User: A tryptophan on a helix stands out at this site on a bacterial flavin reductase, in a patch it shares with arginines, lysines and aspartates. I have a nanobody to pair with it.

Target: MKRTPITFSQLKAQPFEIFNTGWFILSAGDFAKGEYNGMTISWGSFGTLWGKPFAMVVVRPQRHTLPFLDNGDSFTLSAFGPEHKDALKFFGSKSGAQFDKFKETGLIAEAAQSVAAPAIAEAELVIECRKTYADWMKPECFIDTKAIADWYPAKDFHKIVFGEVTAVSAVEKYWK

Starting nanobody: EVQLVESGGGLVQAGGSLRLSCVASGIDIDGLYMAWYRQPPGNERDWVATIDIDHPFYADSVKGRFTVSRDNAKNTLYLQMNSLEPEDTATYYCWDAQDQIWGQGTLVTVSS

Folding the sequences together gives this model.
């Protein structure tokens, strides 16, 4: 499967479906230094902020990928065809502290086009981001307080991370 | 229409095990954020365990004893409960946070 570099304005994706049903692997760290990690996510968004294309992701405090995301300047989002769903489940269920998830799934980390965080060779879509803003969700900021009981019974509020999209590569279904 | 139906409750001696099932219909549970709660007699509903995609989280009171999992082929969420204690006596509920749907509950009674 060969991705082609595209501009963000060429990207065609159903955001609710690609996140909630398709999922992404969120990758962070520094590929060239061999210091990186990834996790499957189903929540996030795309849009325009400060005149630039962005992606936003959320990460719970106990996820092993979080230190890599915090310590680096970038992250990538990689989407896959349905043949890789088992690999996505592995990245969602296992800790990178206990497993080399790339080795265990056979997914191949590779250098991204524009950022230090790795891309994944088997991905059909890679969105590369430079971090621009991050903060923890705060319980006092919830207007819908029922969401705290529903999604944060362990008080493990997500960190919200924004990144400016700096490169996109995709197979034909995502731009044609 | 989304429905969740729990089963597997019953009477068990302290130290015993039970496996609860939550069969879903009207929705595919693969990758969903789902949880188990319990309501002890005369008390409020307490969180027990969550599965997000397939990553589990547990309340401190059950960590190490309970395991949440799912079988996507059967569209079923499980709660394996080991080393049961009388304090685990409760009605156990399956929860789908996205659709805001509860099951009807299944009663677990742990006798000393």
């Amino acid at each position: 499967m060969k991705r082609t570099p595209i501009t963000f304005s060429q990207l065609k994706a159903q955001p609710f479906e690609i996140f909630n049903t398709g999922w992404f692997i969120l990758s962070a760290g520094d590929f060239a230094k061999g210091e990186y990690n990834g996790m499957t996510i189903s929540w996030g968004s795309f849009g325009t902020l400060w005149g630039k294309p962005f992606a936003m992701v959320v990460v719970r405090p106990q996820r092993h990928t979080l230190p890599f995301l915090d310590n680096g300047d970038s992250f990538t989002l990689s989407a896959f065809g349905p043949e890789h769903k088992d690999a996505l489940k592995f990245f969602g269920s296992k800790s990178g502290a206990q497993f080399d998830k790339f080795k265990e799934t056979g997914l191949i980390a590779e250098a991204a086009q524009s950022v230090a965080a790795p891309a994944i060779a088997e991905a059909e879509l890679v969105i590369e981001c430079r971090k621009t803003y991050a903060d923890w969700m705060k319980p006092e900021c919830f207007i819908d307080t029922k969401a705290i009981a529903d999604w944060y019974p362990a008080k493990d509020f997500h960190k919200i991370v924004f990144g400016e999209v700096t490169a996109v590569s995709a197979v034909e279904k995502y731009w044609k | 229409e989304v429905q969740l139906v729990e089963s597997g409750g019953g009477l068990v001696q302290a130290g015993g095990s039970l496996r609860l099932s939550c069969v879903a219909s009207g929705i595919d549970i693969d990758g969903l954020y789902m949880a188990w709660y319990r309501q002890p007699p005369g008390n409020e509903r307490d969180w027990v365990a969550t599965i997000d995609i397939d990553h589990p989280f547990y309340a401190d009171s059950v960590k190490g004893r309970f395991t949440v999992s799912r079988d996507n082929a059967k569209n079923t969420l499980y709660l394996q409960m080991n080393s049961l204690e009388p304090e685990d006596t409760a009605t156990y509920y399956c929860w789908d946070a996205q659709d805001q749907i509860w099951g009807q509950g299944t009663l677990v009674t742990v006798s000393s």

How do they meet?

Advisor: That tryptophan is the target's W151, and the binder's Y33 and A97 rest against it. Nearby, binder Q100 hydrogen bonds to target K146 and D150, while framework W47 covers target P153 and A154. CDR2 reaches target R60, Q62 and R63, and D30 in CDR1 forms a salt bridge with target K89. Numbering is sequential along each chain, not an antibody scheme. All structures and binding outcomes here are computed, and none is measured.

User: What does Q98->L do in the binder's CDR3?

Advisor: It makes a far poorer predicted binder. The glutamine only grazes target N20 and W151, and the leucine mutant has no reliable pose. Such light contacts don't explain so large a drop.

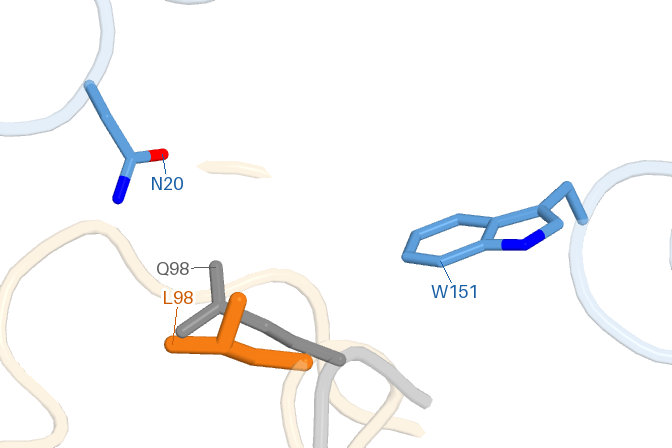
Q98->L overlaid on the earlier pose near target N20 and W151, with the old side chain gray, the new one orange and target residues blue. These views use one predicted model apiece and draw its polar contacts as dashes; a bond that most other predictions lack is treated as absent in the text.

User: And Q100->P, in the same loop?

Advisor: This mutant is a poorer predicted binder than the start. Proline cannot supply the glutamine's hydrogen bonds to target K146 and D150, and it restricts the backbone. Either could matter, though the mutant's placement is uncertain.

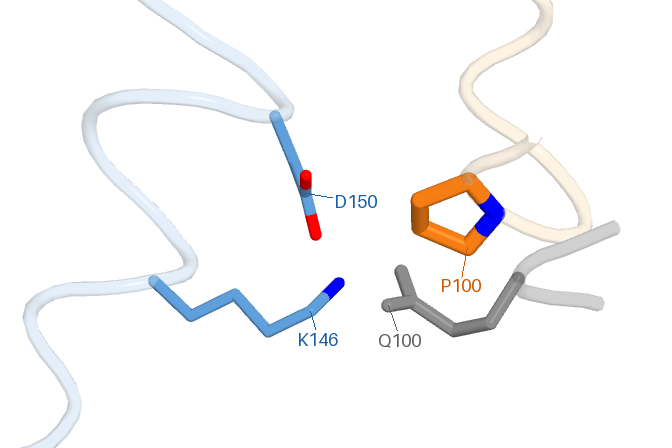
Q100->P beside target K146 and D150.

User: How about A97->Y?

Advisor: The result is a much poorer predicted binder. CDR3's small alanine sits against target W151, and with tyrosine no convincing complex emerges. There may be no room for a ring.

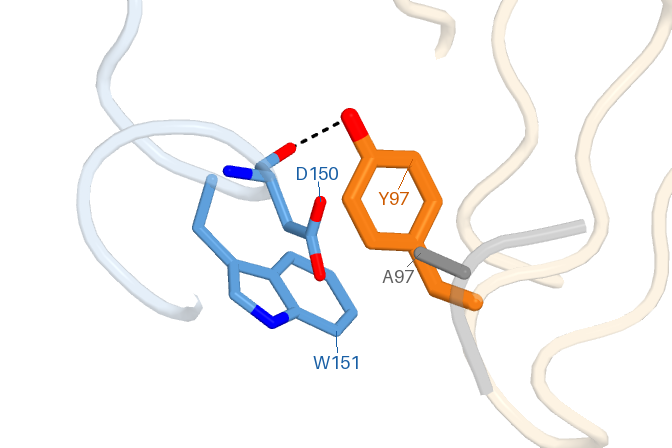
A97->Y beside target D150 and W151.

User: What about A97->M?

Advisor: It too is a far poorer predicted binder, with no dependable pose. Methionine is flexible, yet fares like tyrosine, which suggests that the space against target W151 suits only a small side chain.

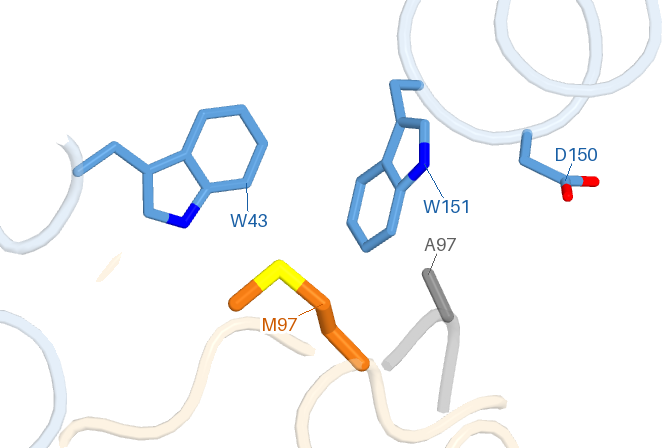
A97->M near target W43, D150 and W151.

User: What happens with F57->L in CDR2?

Advisor: This gives a better predicted binder and becomes the best design so far. Phenylalanine lies against target R60 and Q62, whereas leucine just brushes Q62, A154 and D156. Binder D52 gains a salt bridge with target R60, so removing the ring may let those charges meet.

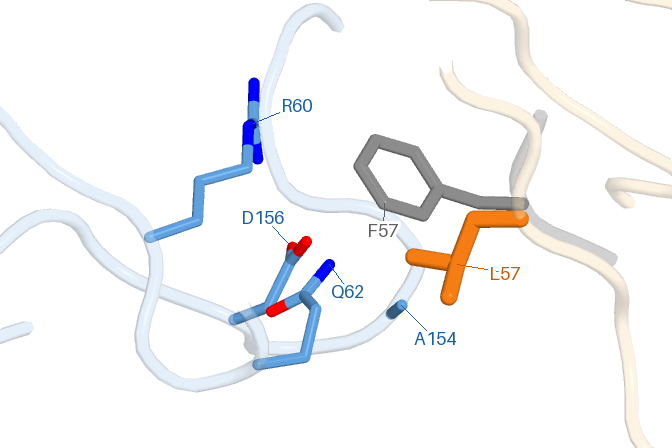
F57->L among target R60, Q62, A154 and D156.

User: Keeping L57, what does G31->P do in CDR1?

Advisor: The mutant is a poorer predicted binder. Proline presses on target W23, which glycine hardly reaches, and the pose shifts. Binder D28 replaces D30 as the partner of target K89, and binder Y33 trades packing on target W151 for R60. Binder D52 exchanges its salt bridge to target R60 for a hydrogen bond to Q62. The rearrangement apparently costs more than it returns.

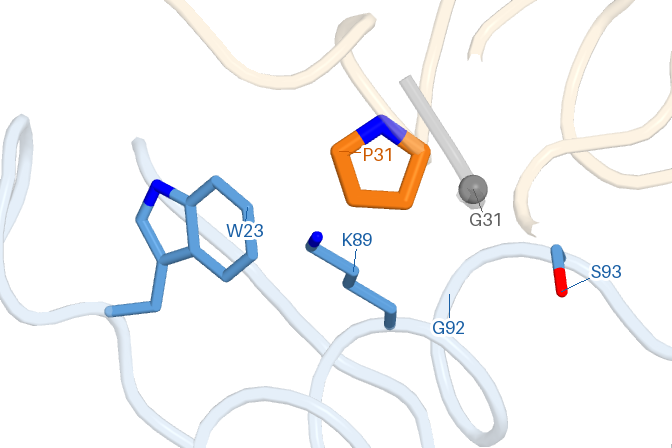
G31->P near target W23, K89, G92 and S93, with the old binder overlaid on the new pose.

User: And W95->S, at the base of CDR3?

Advisor: That is a far poorer predicted binder. The tryptophan rests on target D150, and the serine mutant cannot be placed with confidence. The large ring probably supplies contact surface and may also support the loop.

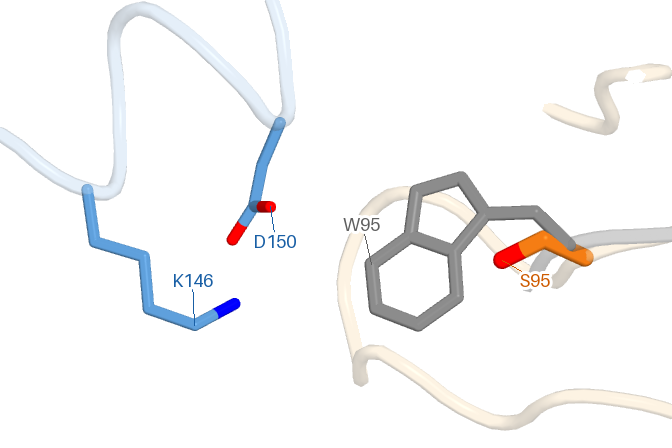
W95->S overlaid on the earlier pose near target K146 and D150.

User: How does I53->F fare in CDR2?

Advisor: It is about as good a predicted binder as the L57 design, so it is not kept. Isoleucine touches target W23, T40 and I41, while phenylalanine swaps I41 for G92. Binder H55 adds a hydrogen bond to that glycine's backbone, and binder D30 and Y33 gain packing on target K89 and R60, respectively, with no evident net benefit.

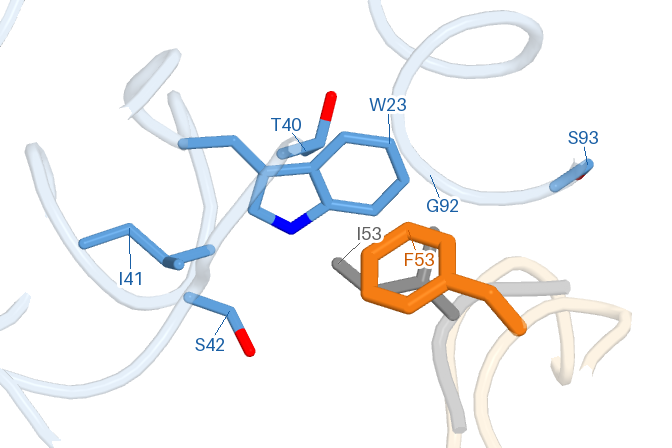
I53->F near target W23, T40, I41 and G92.

User: And I53->V?

Advisor: Valine yields a better predicted binder, and joins L57 in the best design so far. The pose shifts, taking this position from target W23, T40 and I41 to K94 and S95. Binder D30 switches its salt bridge from target K89 to K94. Binder Y33 leaves target W151 to pack against R60 and hydrogen bond with it. The smaller side chain may be what permits this seating.

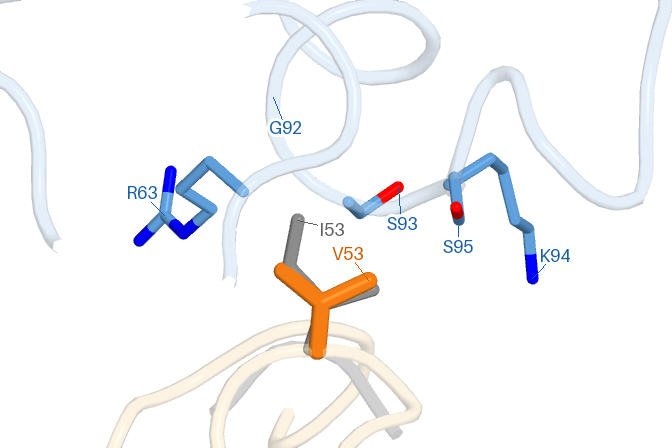
I53->V near target G92, S93, K94 and S95, with the old binder overlaid on the new pose.

User: With V53 and L57 in place, what about L32->A?

Advisor: It is neither a better nor a poorer predicted binder to any clear degree, and L32 stays. Neither side chain at this CDR1 position makes lasting contact with the target.

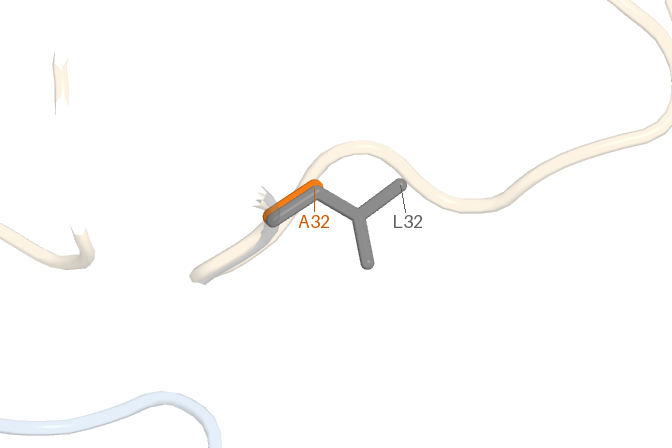
L32->A, with no target residue close enough to draw.

User: What does Q100->N do?

Advisor: The mutant is a much poorer predicted binder. In the current pose, glutamine lies against target D150 and hydrogen bonds to its backbone. Asparagine, one carbon shorter, holds no stable contact, and binder Y33 and W95 lose their packing on target P153. Together with the proline result, this suggests that both the amide and its reach matter.

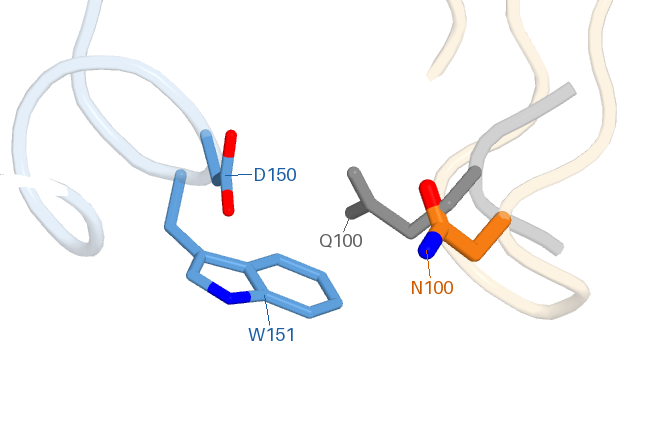
Q100->N beside target D150 and W151.

User: How about D54->W in CDR2?

Advisor: A far poorer predicted binder results. The aspartate only skims target S95 and Q98, and the tryptophan mutant has no trustworthy pose. Its bulk may not fit beside that target loop.

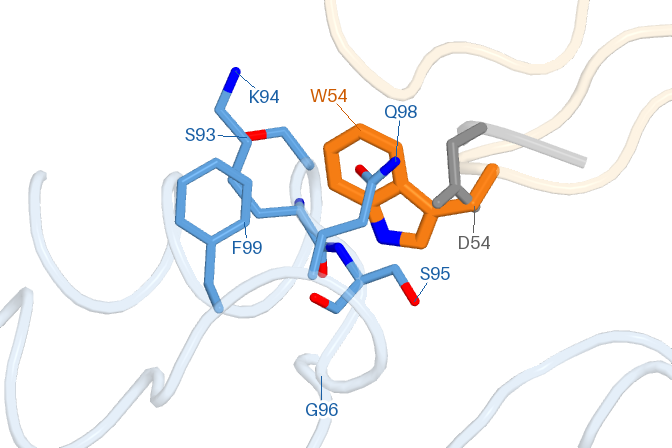
D54->W overlaid on the earlier pose near target S93, K94, S95, Q98 and F99.

User: And D52->L?

Advisor: Leucine makes this a poorer predicted binder. The CDR2 aspartate hydrogen bonds to target Q62 and forms a salt bridge with R63, although it sits near the like-charged D156. Leucine only packs against target R60, Q62 and R63, while binder V53 adds contact with target S93. The lost polar bonds seem to outweigh any relief from repulsion.

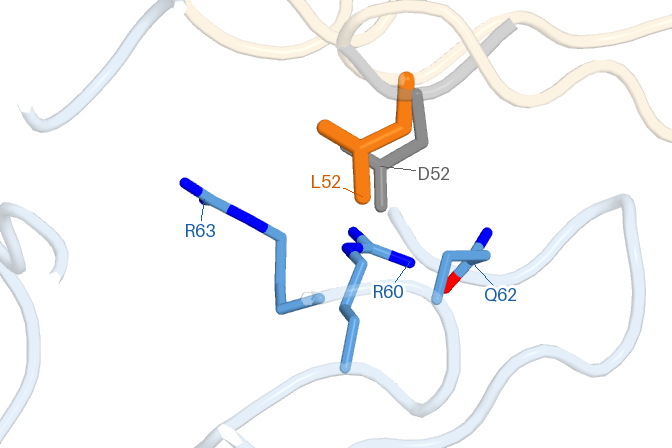
D52->L among target R60, Q62 and R63.

User: What happens with D54->E?

Advisor: It is a poorer predicted binder. Glutamate reaches target M39 and forms a salt bridge with R63, but the pose shifts. Binder Y33 leaves target R60 for W43 and the D150 backbone, and binder D30 returns from target K94 to K89. As with tryptophan, a longer side chain here appears to disturb the seating.

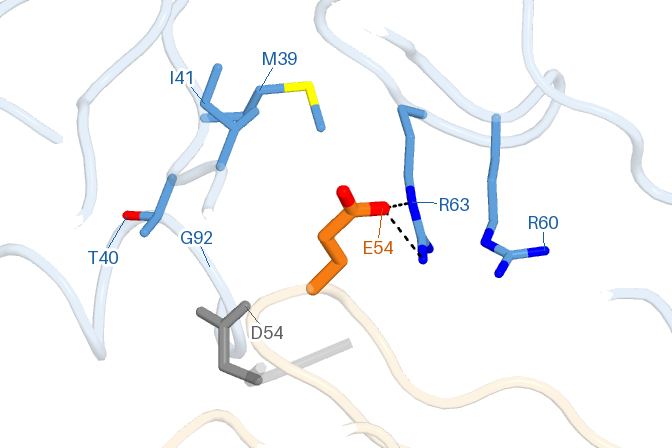
D54->E near target M39, R60 and R63, with the old binder overlaid on the new pose.

User: And V53->S?

Advisor: This mutant is a better predicted binder and is carried forward. Where valine rests on target K94 and S95, serine touches S93 and hydrogen bonds to R63 and the G92 backbone. Binder D28 gains a salt bridge with target K89, and binder D54 settles against target K94. Binder D30 trades its salt bridge to target K94 for a hydrogen bond to S93, and binder D52 loses packing on target R63. A small hydroxyl group seems well suited to these polar surroundings.

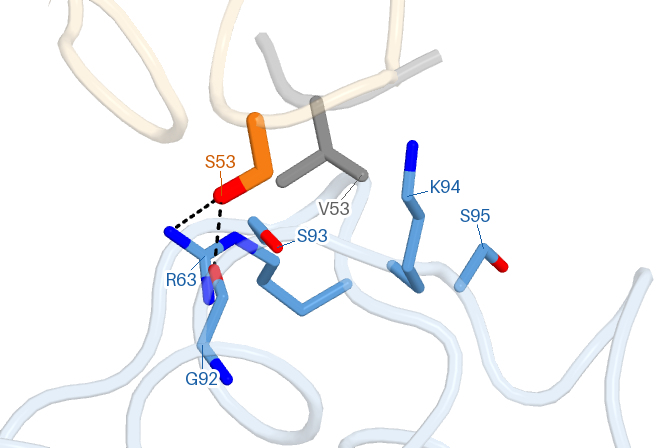
V53->S among target R63, G92, S93, K94 and S95.

User: Which design is best overall?

Advisor: The one carrying I53->S + F57->L, a far better predicted binder than the start, with a confidently modelled interface.

Final nanobody: EVQLVESGGGLVQAGGSLRLSCVASGIDIDGLYMAWYRQPPGNERDWVATIDSDHPLYADSVKGRFTVSRDNAKNTLYLQMNSLEPEDTATYYCWDAQDQIWGQGTLVTVSS

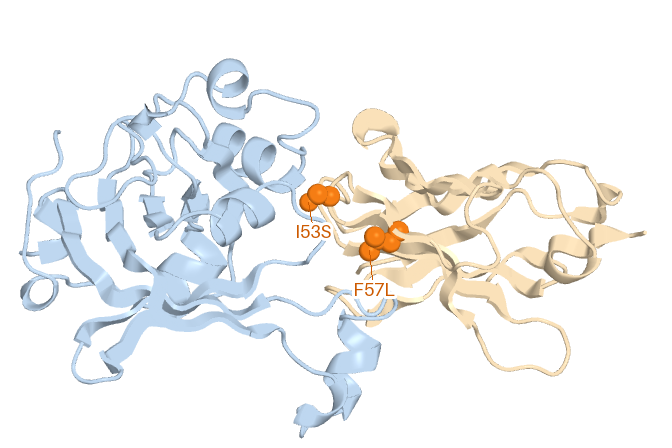
The whole final complex, with the target pale blue, the binder pale orange and the mutated side chains as orange spheres.

User: So what does this target want from a binder?

Advisor: Against target D150, W151 and P153, the predictions favor keeping the binder's large W95, small A97 and long, polar Q100. Around target R60, Q62, R63 and the G92 to S95 stretch, they favor an acidic D52, a small hydrogen-bonding S53, a short D54, and leucine over phenylalanine at 57.

The modelled interface also uses binder Y33 on target R60, W47 on P153 and A154, H55 on Q62, D28 on K89 and D30 on S93, though none of those binder positions is tested by mutation.

The predictions disfavor bulk at binder positions 54 and 97, shrinking 95 or 100, leucine at 52 or 98, and proline at 31 or 100. They also caution against judging by one new contact, since even an added salt bridge can accompany a shifted pose and a poorer predicted binder.